The starting design is an antibody Fv set against a largely helical patch of DNA polymerase subunit beta from the TACK group, possibly a single domain of that protein. Every structure here, and every gain, loss or tie, is computed rather than measured.

Target sequence: MLKEWRAWVSRIARVVGELVPSPEVYVIGSVVRGDYVGGNDVDILIVSKHVPEDLRGRGVVKALIEERANLPYYHPFEIHVLRPEEVEYYIRRAGSAVIRVK

Starting design: VH: QVQLVQSGAEVKKPGSSVKVSCKASGGTFSKYLVSWVRQAPGQGLEYLGEVDPEYGTTNYNKKFKGRVTITADKSTSTAYMELSSLRSEDTAVYYCARLDYRRSPGGLLKYYWGQGTMVTVSS VL: DVVMTQSPLSLPVTLGQPASISCRSSQSLLFGSSLNFLNWFQQRPGQSPRRLIYKASDRDSGVPDRFSGSGSGTDFTLKISRVEAEDVGVYYCMQTKGSNITFGQGTKLEIK

The predicted pose of the binder on its target:
């Protein structure tokens, strides 16, 4: 559990702005409602029409974000690198627990 | 330290199929992608395709789409490549390669290669 | 597919001298402002390939600092500041921006 998730998300969002063209960043899940005890992971959606279409390219982008944000080896953030047409799937599953941070 | 060990050399007749295995050992779990690349004798490297073992999702080089099937068994840390309708020009060393996505202790995007599997197609 | 073109294809070098290999891609490998999906591999005789450089300029772990990569977009260079006997082999550039991975033709480095 990471009670300081807002500070980490802010750092991740800054790194995303440096690496990803025209990004949008969303946070979804129970931490959005302030439920730190019930939440296991913090899902972060990184959305850009410029992200690679293939799994390999997205994985590289994700790994570089984690490295440059200096995330600990074990961390609660699940980073999803998505194209705009893929976002609805995640938002629908999250219900109302969504914040846009970039 | 991850090691990739591939199945042994094979000799095949034209029109048959071959299935090469690639087993990972020595590492901790992480998210990764397994790619398959071949090298004909005296030639350069050629990509066949890849699989994400966690979800079973694949990408295939259009040149080989329809003849190449790439699968993975996460429980045994083994990936497979099957090439069907073999031709003499499919004679090559077939390599598996693994790209680890997840940051590990002291690590970056790590890239590992198997030892290669010689597949000879002759009549 | 992205076409990768290496130059030269054969590179005889005197031991201890520098070597330089060029790689050109048919499409830009740049993502955003600074991320190039370009790798360099070394294949010693009888061995599997080994990655030397990723992201155009970052050395892989355990790679000697005499190896360096540079370039961006479509033009890339691998340099060896002082060639050693163990550097004999074939060098490939590889792009991973396209959905299909593609390689340059290879540059065979030999000691003359």
């Amino acid at each position: 559990m990471l009670k300081e998730w807002r500070a980490w998300v802010s750092r991740i969002a800054r790194v995303v702005g440096e690496l990803v063209p025209s990004p949008e960043v969303y946070v979804i899940g129970s931490v959005v409602r302030g439920d730190y005890v019930g939440g296991n992971d913090v899902d972060i959606l990184i959305v850009s029409k410029h992200v690679p279409e293939d799994l390999r390219g997205r994985g590289v982008v994700k790994a570089l974000i984690e490295e440059r944000a200096n995330l600990p080896y074990y961390h609660p953030f699940e980073i999803h690198v998505l194209r705009p047409e893929e976002v609805e799937y995640y938002i629908r599953r999250a219900g109302s627990a969504v914040i846009r941070v970039k | 330290q991850v090691q990739l060990v591939q199945s042994g050399a094979e000799v095949k007749k034209p029109g048959s199929s071959v299935k090469v295995s690639c087993k990972a050992s020595g590492g901790t779990f992480s998210k990764y992608l397994v790619s398959w690349v071949r090298q004909a004798p005296g030639q350069g490297l050629e990509y066949l395709g890849e699989v994400d073992p966690e979800y079973g999702t694949t990408n295939y080089n259009k040149k080989f789409k329809g003849r190449v099937t790439i699968t993975a068994d996460k429980s045994t840390s083994t990936a497979y490549m099957e090439l069907s309708s073999l031709r003499s020009e499919d004679t090559a060393v077939y390599y598996c390669a693994r790209l680890d996505y997840r940051r590990s202790p002291g690590g970056l995007l790590k890239y590992y290669w198997g030892q290669g599997t010689m597949v000879t197609v002759s009549s | 597919d992205v076409v990768m073109t290496q130059s030269p294809l054969s590179l005889p070098v005197t031991l201890g001298q520098p070597a330089s290999i060029s790689c050109r891609s048919s499409q830009s490998l740049l993502f955003g402002s600074s991320l190039n999906f370009l790798n360099w591999f070394q294949q010693r005789p009888g061995q599997s390939p080994r990655r030397l450089i990723y992201k155009a300029s970052d050395r892989d772990s355990g790679v000697p600092d005499r190896f360096s990569g540079s370039g961006s977009g479509t033009d890339f260079t691998l340099k060896i500041s002082r060639v050693e006997a163990e550097d004999v082999g074939v060098y490939y550039c590889m792009q991973t921006k396209g959905s299909n991975i593609t390689f340059g033709q290879g540059t065979k480095l030999e000691i003359k």

Binder residues carry H: (heavy chain) or L: (light chain), target residues have no prefix, and numbering is sequential along each chain. H:E50 forms a salt bridge with R56, which also touches H:L33, L:T96 and L:I101. L:F31 rests on V20, P21, V51, P52 and V61, while H:L109, L:L35 and L:F37 together cover V60, A63 and L64. Each step mutates the baseline, the best design so far.

Problem: H:T57 grazes L55, L:S33 grazes E18, and L:K97 grazes D54. Do H:T57→S, L:S33→R and L:K97→L improve recognition of the target?

Solution: Yes, predicted recognition improves greatly, and all three are kept. The pose shifts: H:S57 packs against L55, L:L97 meets P52, and H:S35 hydrogen-bonds to R56, while L:R33 finds no steady partner. Leucine plausibly suits the nonpolar proline ring, but no single mutation can be credited.

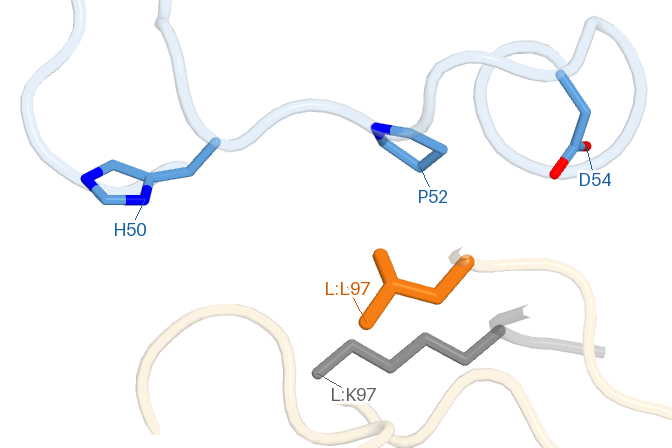
L:K97→L near H50, P52 and D54, with the old side chain gray, the new one orange and target residues blue. The close-ups each come from a single predicted structure, whose polar contacts are dashed; some don't hold up in repeat predictions, and the text doesn't count them.

Problem: H:K110, in CDR-H3, has no steady contact with the target. Does H:K110→E make this a better binder?

Solution: No, it is predicted to be a far worse one, and the baseline stands. No reliable pose emerges, so contacts cannot explain the effect of reversing this charge.

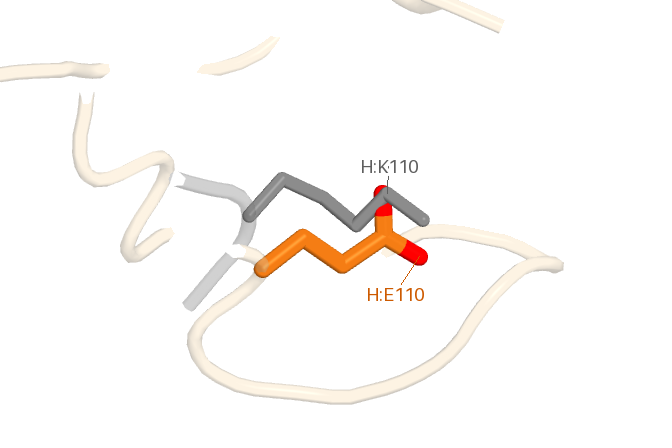
H:K110→E, with no target residue close enough to draw.

Problem: H:K31 forms a salt bridge with E78, while H:F29 and L:N100 lack steady partners. Is binding lower or higher after H:F29→S, H:K31→N and L:N100→P?

Solution: Higher, by prediction, and all three join the baseline. H:N31 gives up the bridge and brushes K62, L:P100 brushes D54, and H:S29 stays uninvolved. Elsewhere, H:N59 gains a hydrogen bond to the L55 backbone. Removing a positive charge near K62 may help, as may stiffening CDR-L3 with proline.

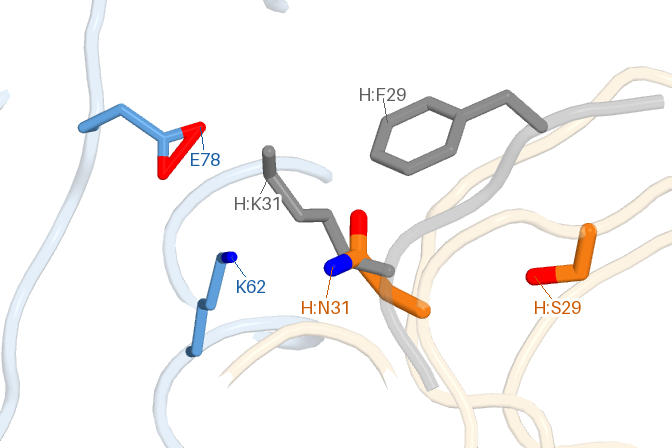
H:K31→N and H:F29→S, shown with K62 and E78.

Problem: H:L109 rests on V60 and A63, L:G32 skims L19 and P21, and L:L97 touches P52 and shares a backbone hydrogen bond with E53. Would H:L109→I, L:G32→V and L:L97→Y tighten or loosen the grip?

Solution: They are predicted to loosen it sharply, so none is kept. L:V32 reaches L19 and L:Y97 adds a hydrogen bond to the H50 backbone, but H:I109 loses V60, and H:R103 loses E66 and L71. Isoleucine's branching may unsettle CDR-H3, though the other mutations could share the blame.

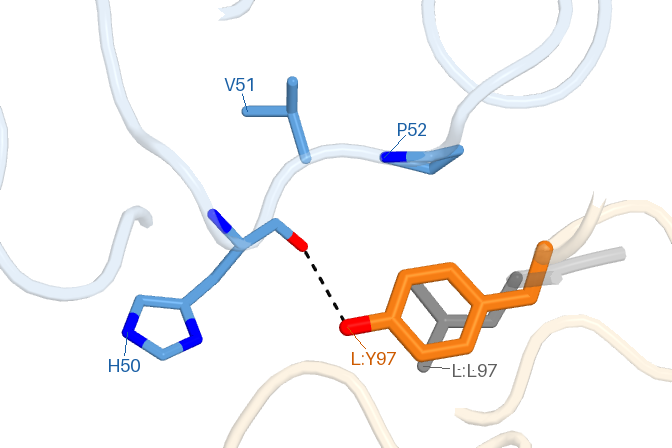
L:L97→Y beside H50, V51 and P52.

Problem: H:E50 has a salt bridge to R56 and hydrogen bonds to the L55 and R56 backbone. L:S99 hydrogen-bonds with E53 and D54, and H:R98 has no steady contact. Can you tell whether H:E50→M, H:R98→E and L:S99→W damage the interface?

Solution: Yes, predicted binding suffers badly, and they are dropped. H:M50 lies against D54, L55 and R56, and L:W99 against D54, without the former polar bonds. H:E98 remains unengaged. Covering charged residues while removing their polar partners is a likely cost.

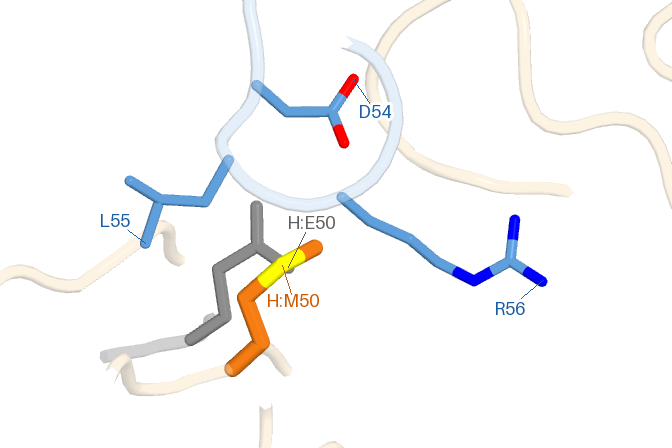
H:E50→M beside D54, L55 and R56.

Problem: H:N59 touches D54 and L55, hydrogen-bonding to the latter's backbone. L:K55 leans on L64, and L:P100 grazes D54. After H:N59→L, L:K55→F and L:P100→K, how well does the antibody bind?

Solution: Much less well, the prediction suggests, so the baseline stays. Without a dependable pose, there are no new contacts to explain why.

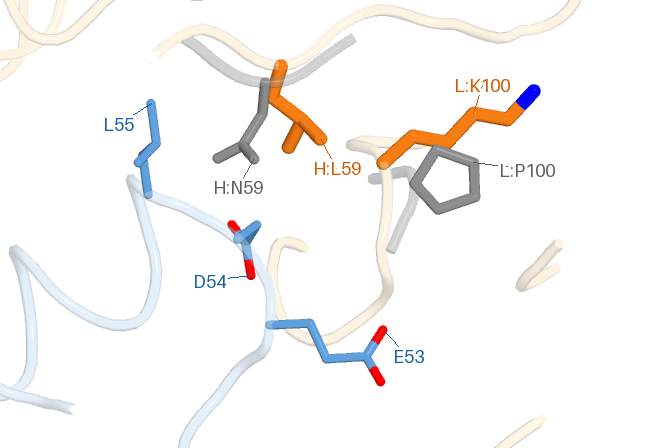
H:N59→L and L:P100→K, shown with E53, D54 and L55.

Problem: H:S57 packs against L55 and H:L99 against R56, while L:P100 lightly touches D54. Do H:S57→Y, H:L99→Q and L:P100→N confer improved recognition?

Solution: No, predicted recognition worsens, and they are discarded. H:Y57 still meets L55, but H:Q99 and L:N100 hold no steady contact. H:L33 also loses L55, and H:S35 its bond to R56. A looser fit around these two target residues may be responsible.

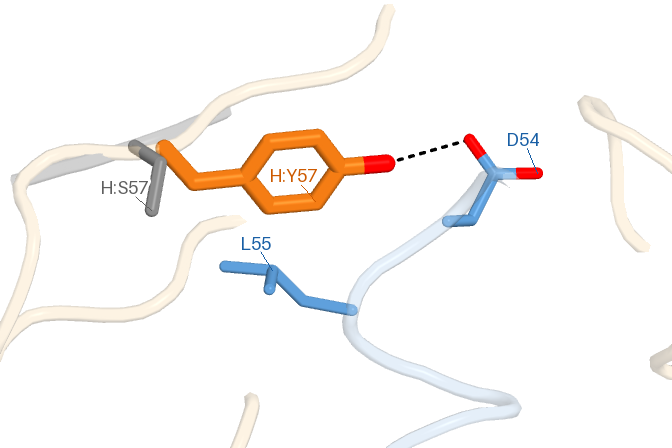
H:S57→Y near D54 and L55, with the old binder laid onto the new pose.

Problem: H:L109 sits against the helix at V60 and A63. Does H:L109→Y make this a better binder?

Solution: No, a much worse one by prediction, so leucine stays. Tyrosine keeps both contacts, adds L64 and hydrogen-bonds to the V60 and L64 backbone, while H:N59 trades L55 for D54. The added contacts do not explain the loss; perhaps a bulky ring fits poorly against a helix whose backbone is already hydrogen-bonded.

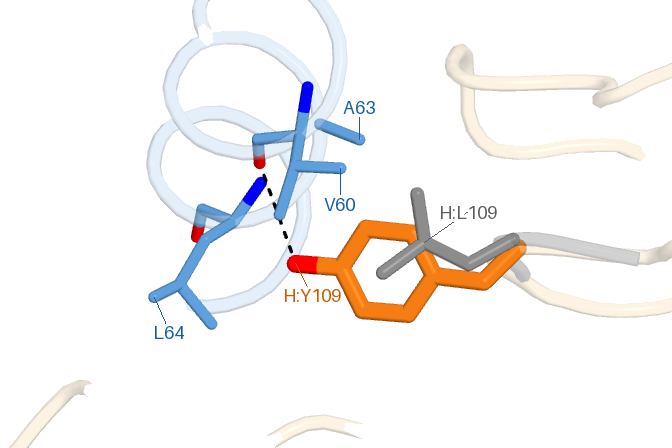
H:L109→Y beside V60, A63 and L64.

Problem: H:L99 touches R56, H:S104 skims Y73, and H:L108 rests on A63 and E67. Is binding lower or higher after H:L99→Y, H:S104→M and H:L108→I?

Solution: Lower, as modelled, and none is retained. H:Y99 keeps R56 and adds V60, H:M104 still only skims Y73, and H:I108 loses A63. Leucine's shape may suit the helix better, but this step does not isolate it.

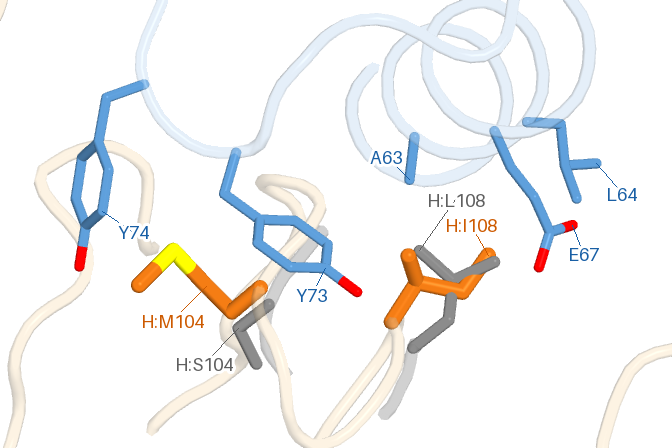
H:L108→I and H:S104→M, shown with A63, E67 and Y73.

Problem: In the present baseline, H:K110 still lacks a steady target partner. Would H:K110→E tighten or loosen the grip?

Solution: Tighten it, the prediction says, and it enters the baseline. H:E110 makes no steady contact either. H:S30 gains hydrogen bonds to Y73, and H:N59 switches its hydrogen bond from L55 to D54. Since the same mutation fares badly in the second step, its effect seems indirect and may depend on the mutations adopted in between.

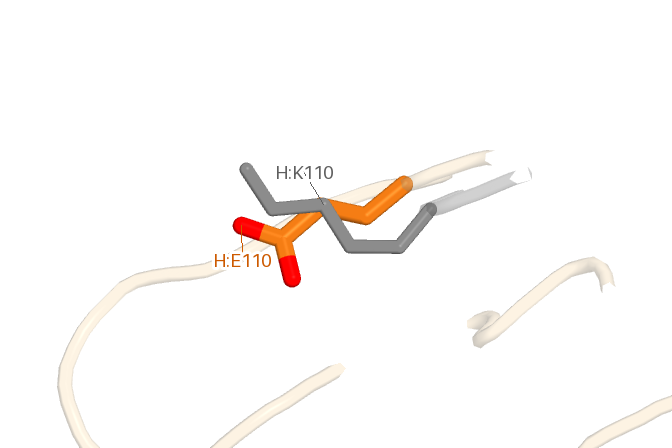
H:K110→E, with no target residue within drawing range.

Problem: H:S30 hydrogen-bonds to Y73 through both backbone and side chain. Can you tell whether H:S30→G damages the interface?

Solution: Predicted binding holds about level, so the baseline keeps serine. Glycine retains the backbone bond and H:S29 adds its own to Y73, perhaps making up for the missing hydroxyl.

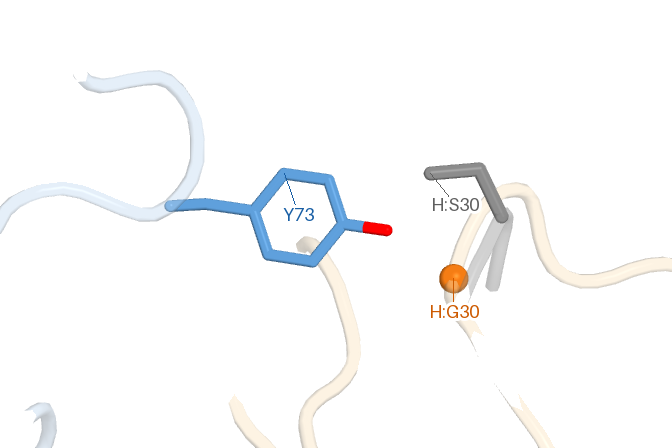
H:S30→G beside Y73.

Problem: H:Y101 lies over G59 and A63. After H:Y101→S, how well does the antibody bind?

Solution: It is expected to bind less well, so tyrosine remains. Serine touches only G59, and although some contacts form elsewhere, H:S30 loses Y73 and H:S57 loses L55. A broad ring probably fills the space above these small helix residues better.

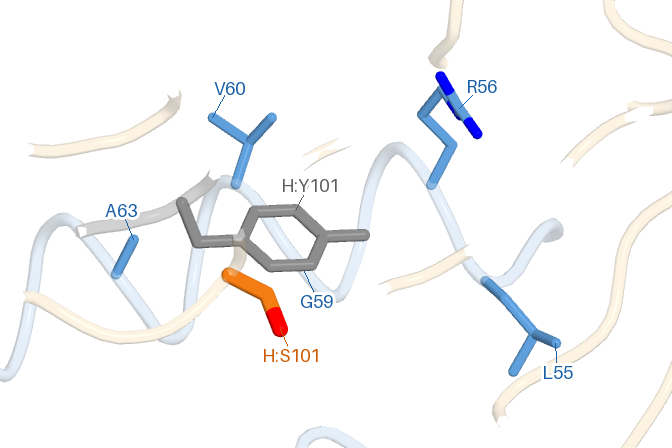
H:Y101→S near R56, G59, V60 and A63.

Problem: H:N31 brushes K62 and Y73, L:F31 nestles among V20, P21, H50, V51, P52 and V61, and L:G32 skims L19 and P21. Do H:N31→Q, L:F31→E and L:G32→M improve recognition?

Solution: No, computed recognition worsens, and all are dropped. H:Q31 hydrogen-bonds to K62 and E78, but H:S30 loses Y73. L:E31 holds only H50, with a hydrogen bond, while L:M32 takes over the ring's contacts. Flexible methionine may be an imperfect substitute on this largely nonpolar patch.

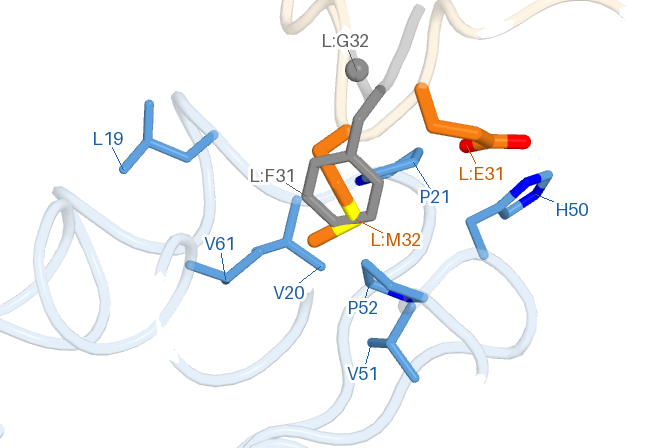
L:F31→E and L:G32→M near V20, P21, H50, V51, P52 and V61.

Problem: H:R102 forms salt bridges with E66 and E67, hydrogen-bonds to the L71 backbone, and touches A63 and Y73. L:T96 meets R56, and L:G98 grazes D54. Do H:R102→W, L:T96→W and L:G98→H make this a better binder?

Solution: No, the prediction is a far worse one, and they are rejected. H:W102 keeps only Y73, L:W96 engages R56 and V60, and L:H98 brushes R56. Losing the positive partner of two glutamates is a plausible cause, though added bulk in CDR-L3 may contribute.

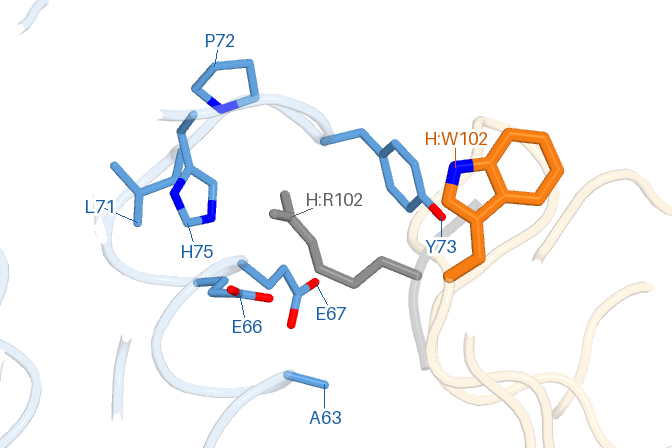
H:R102→W near A63, E66, E67, L71 and Y73.

Problem: H:R103 makes only glancing contact with Y73. Is binding lower or higher after H:R103→V?

Solution: Neither; predicted binding is essentially the same, and arginine stays. Valine also just brushes Y73, while H:R102 swaps its E67 bridge for a hydrogen bond to the P72 backbone. So peripheral a side chain probably matters little.

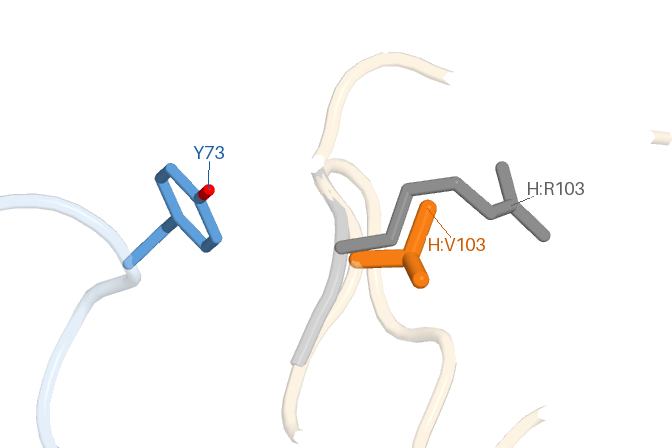
H:R103→V beside Y73.

The best design overall carries H:F29→S, H:K31→N, H:T57→S, H:K110→E, L:S33→R, L:K97→L and L:N100→P. Its interface is confidently modelled, and it is predicted to bind far better than the start.

Final design: VH: QVQLVQSGAEVKKPGSSVKVSCKASGGTSSNYLVSWVRQAPGQGLEYLGEVDPEYGSTNYNKKFKGRVTITADKSTSTAYMELSSLRSEDTAVYYCARLDYRRSPGGLLEYYWGQGTMVTVSS VL: DVVMTQSPLSLPVTLGQPASISCRSSQSLLFGRSLNFLNWFQQRPGQSPRRLIYKASDRDSGVPDRFSGSGSGTDFTLKISRVEAEDVGVYYCMQTLGSPITFGQGTKLEIK

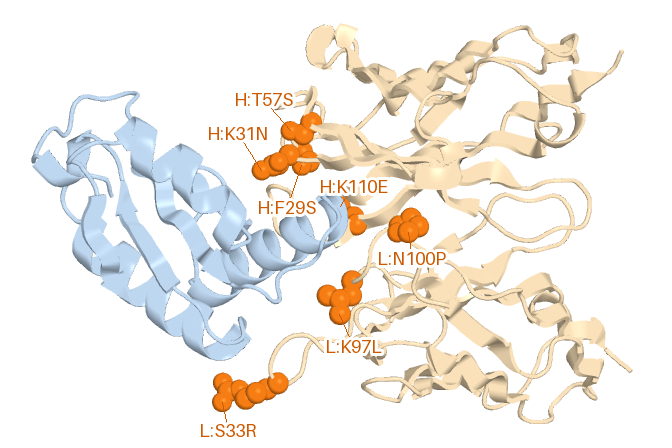
The whole final complex, with the target pale blue, the binder pale orange and side chains that differ from the start as orange spheres.

Against this target, the predictions favor well-fitted nonpolar packing: aromatic H:Y101 over G59 and A63, leucines H:L108 and H:L109 along the helix, and L:F31 and L:L97 around P52. They also favor polar partners for the charged patches, with H:E50, H:N59 and L:S99 along the stretch from E53 to R56, and positive H:R102 facing E66 and E67. Of these, only H:Y101 and H:L109 are tested singly; the rest are inferred from grouped mutations.

H:S30 and H:R103 tolerate the replacements tried, and H:E110 helps only in the later baseline. The predictions disfavor shrinking H:Y101 to serine, enlarging H:L109 to tyrosine, and combinations that trade salt bridges and hydrogen bonds for hydrophobic bulk.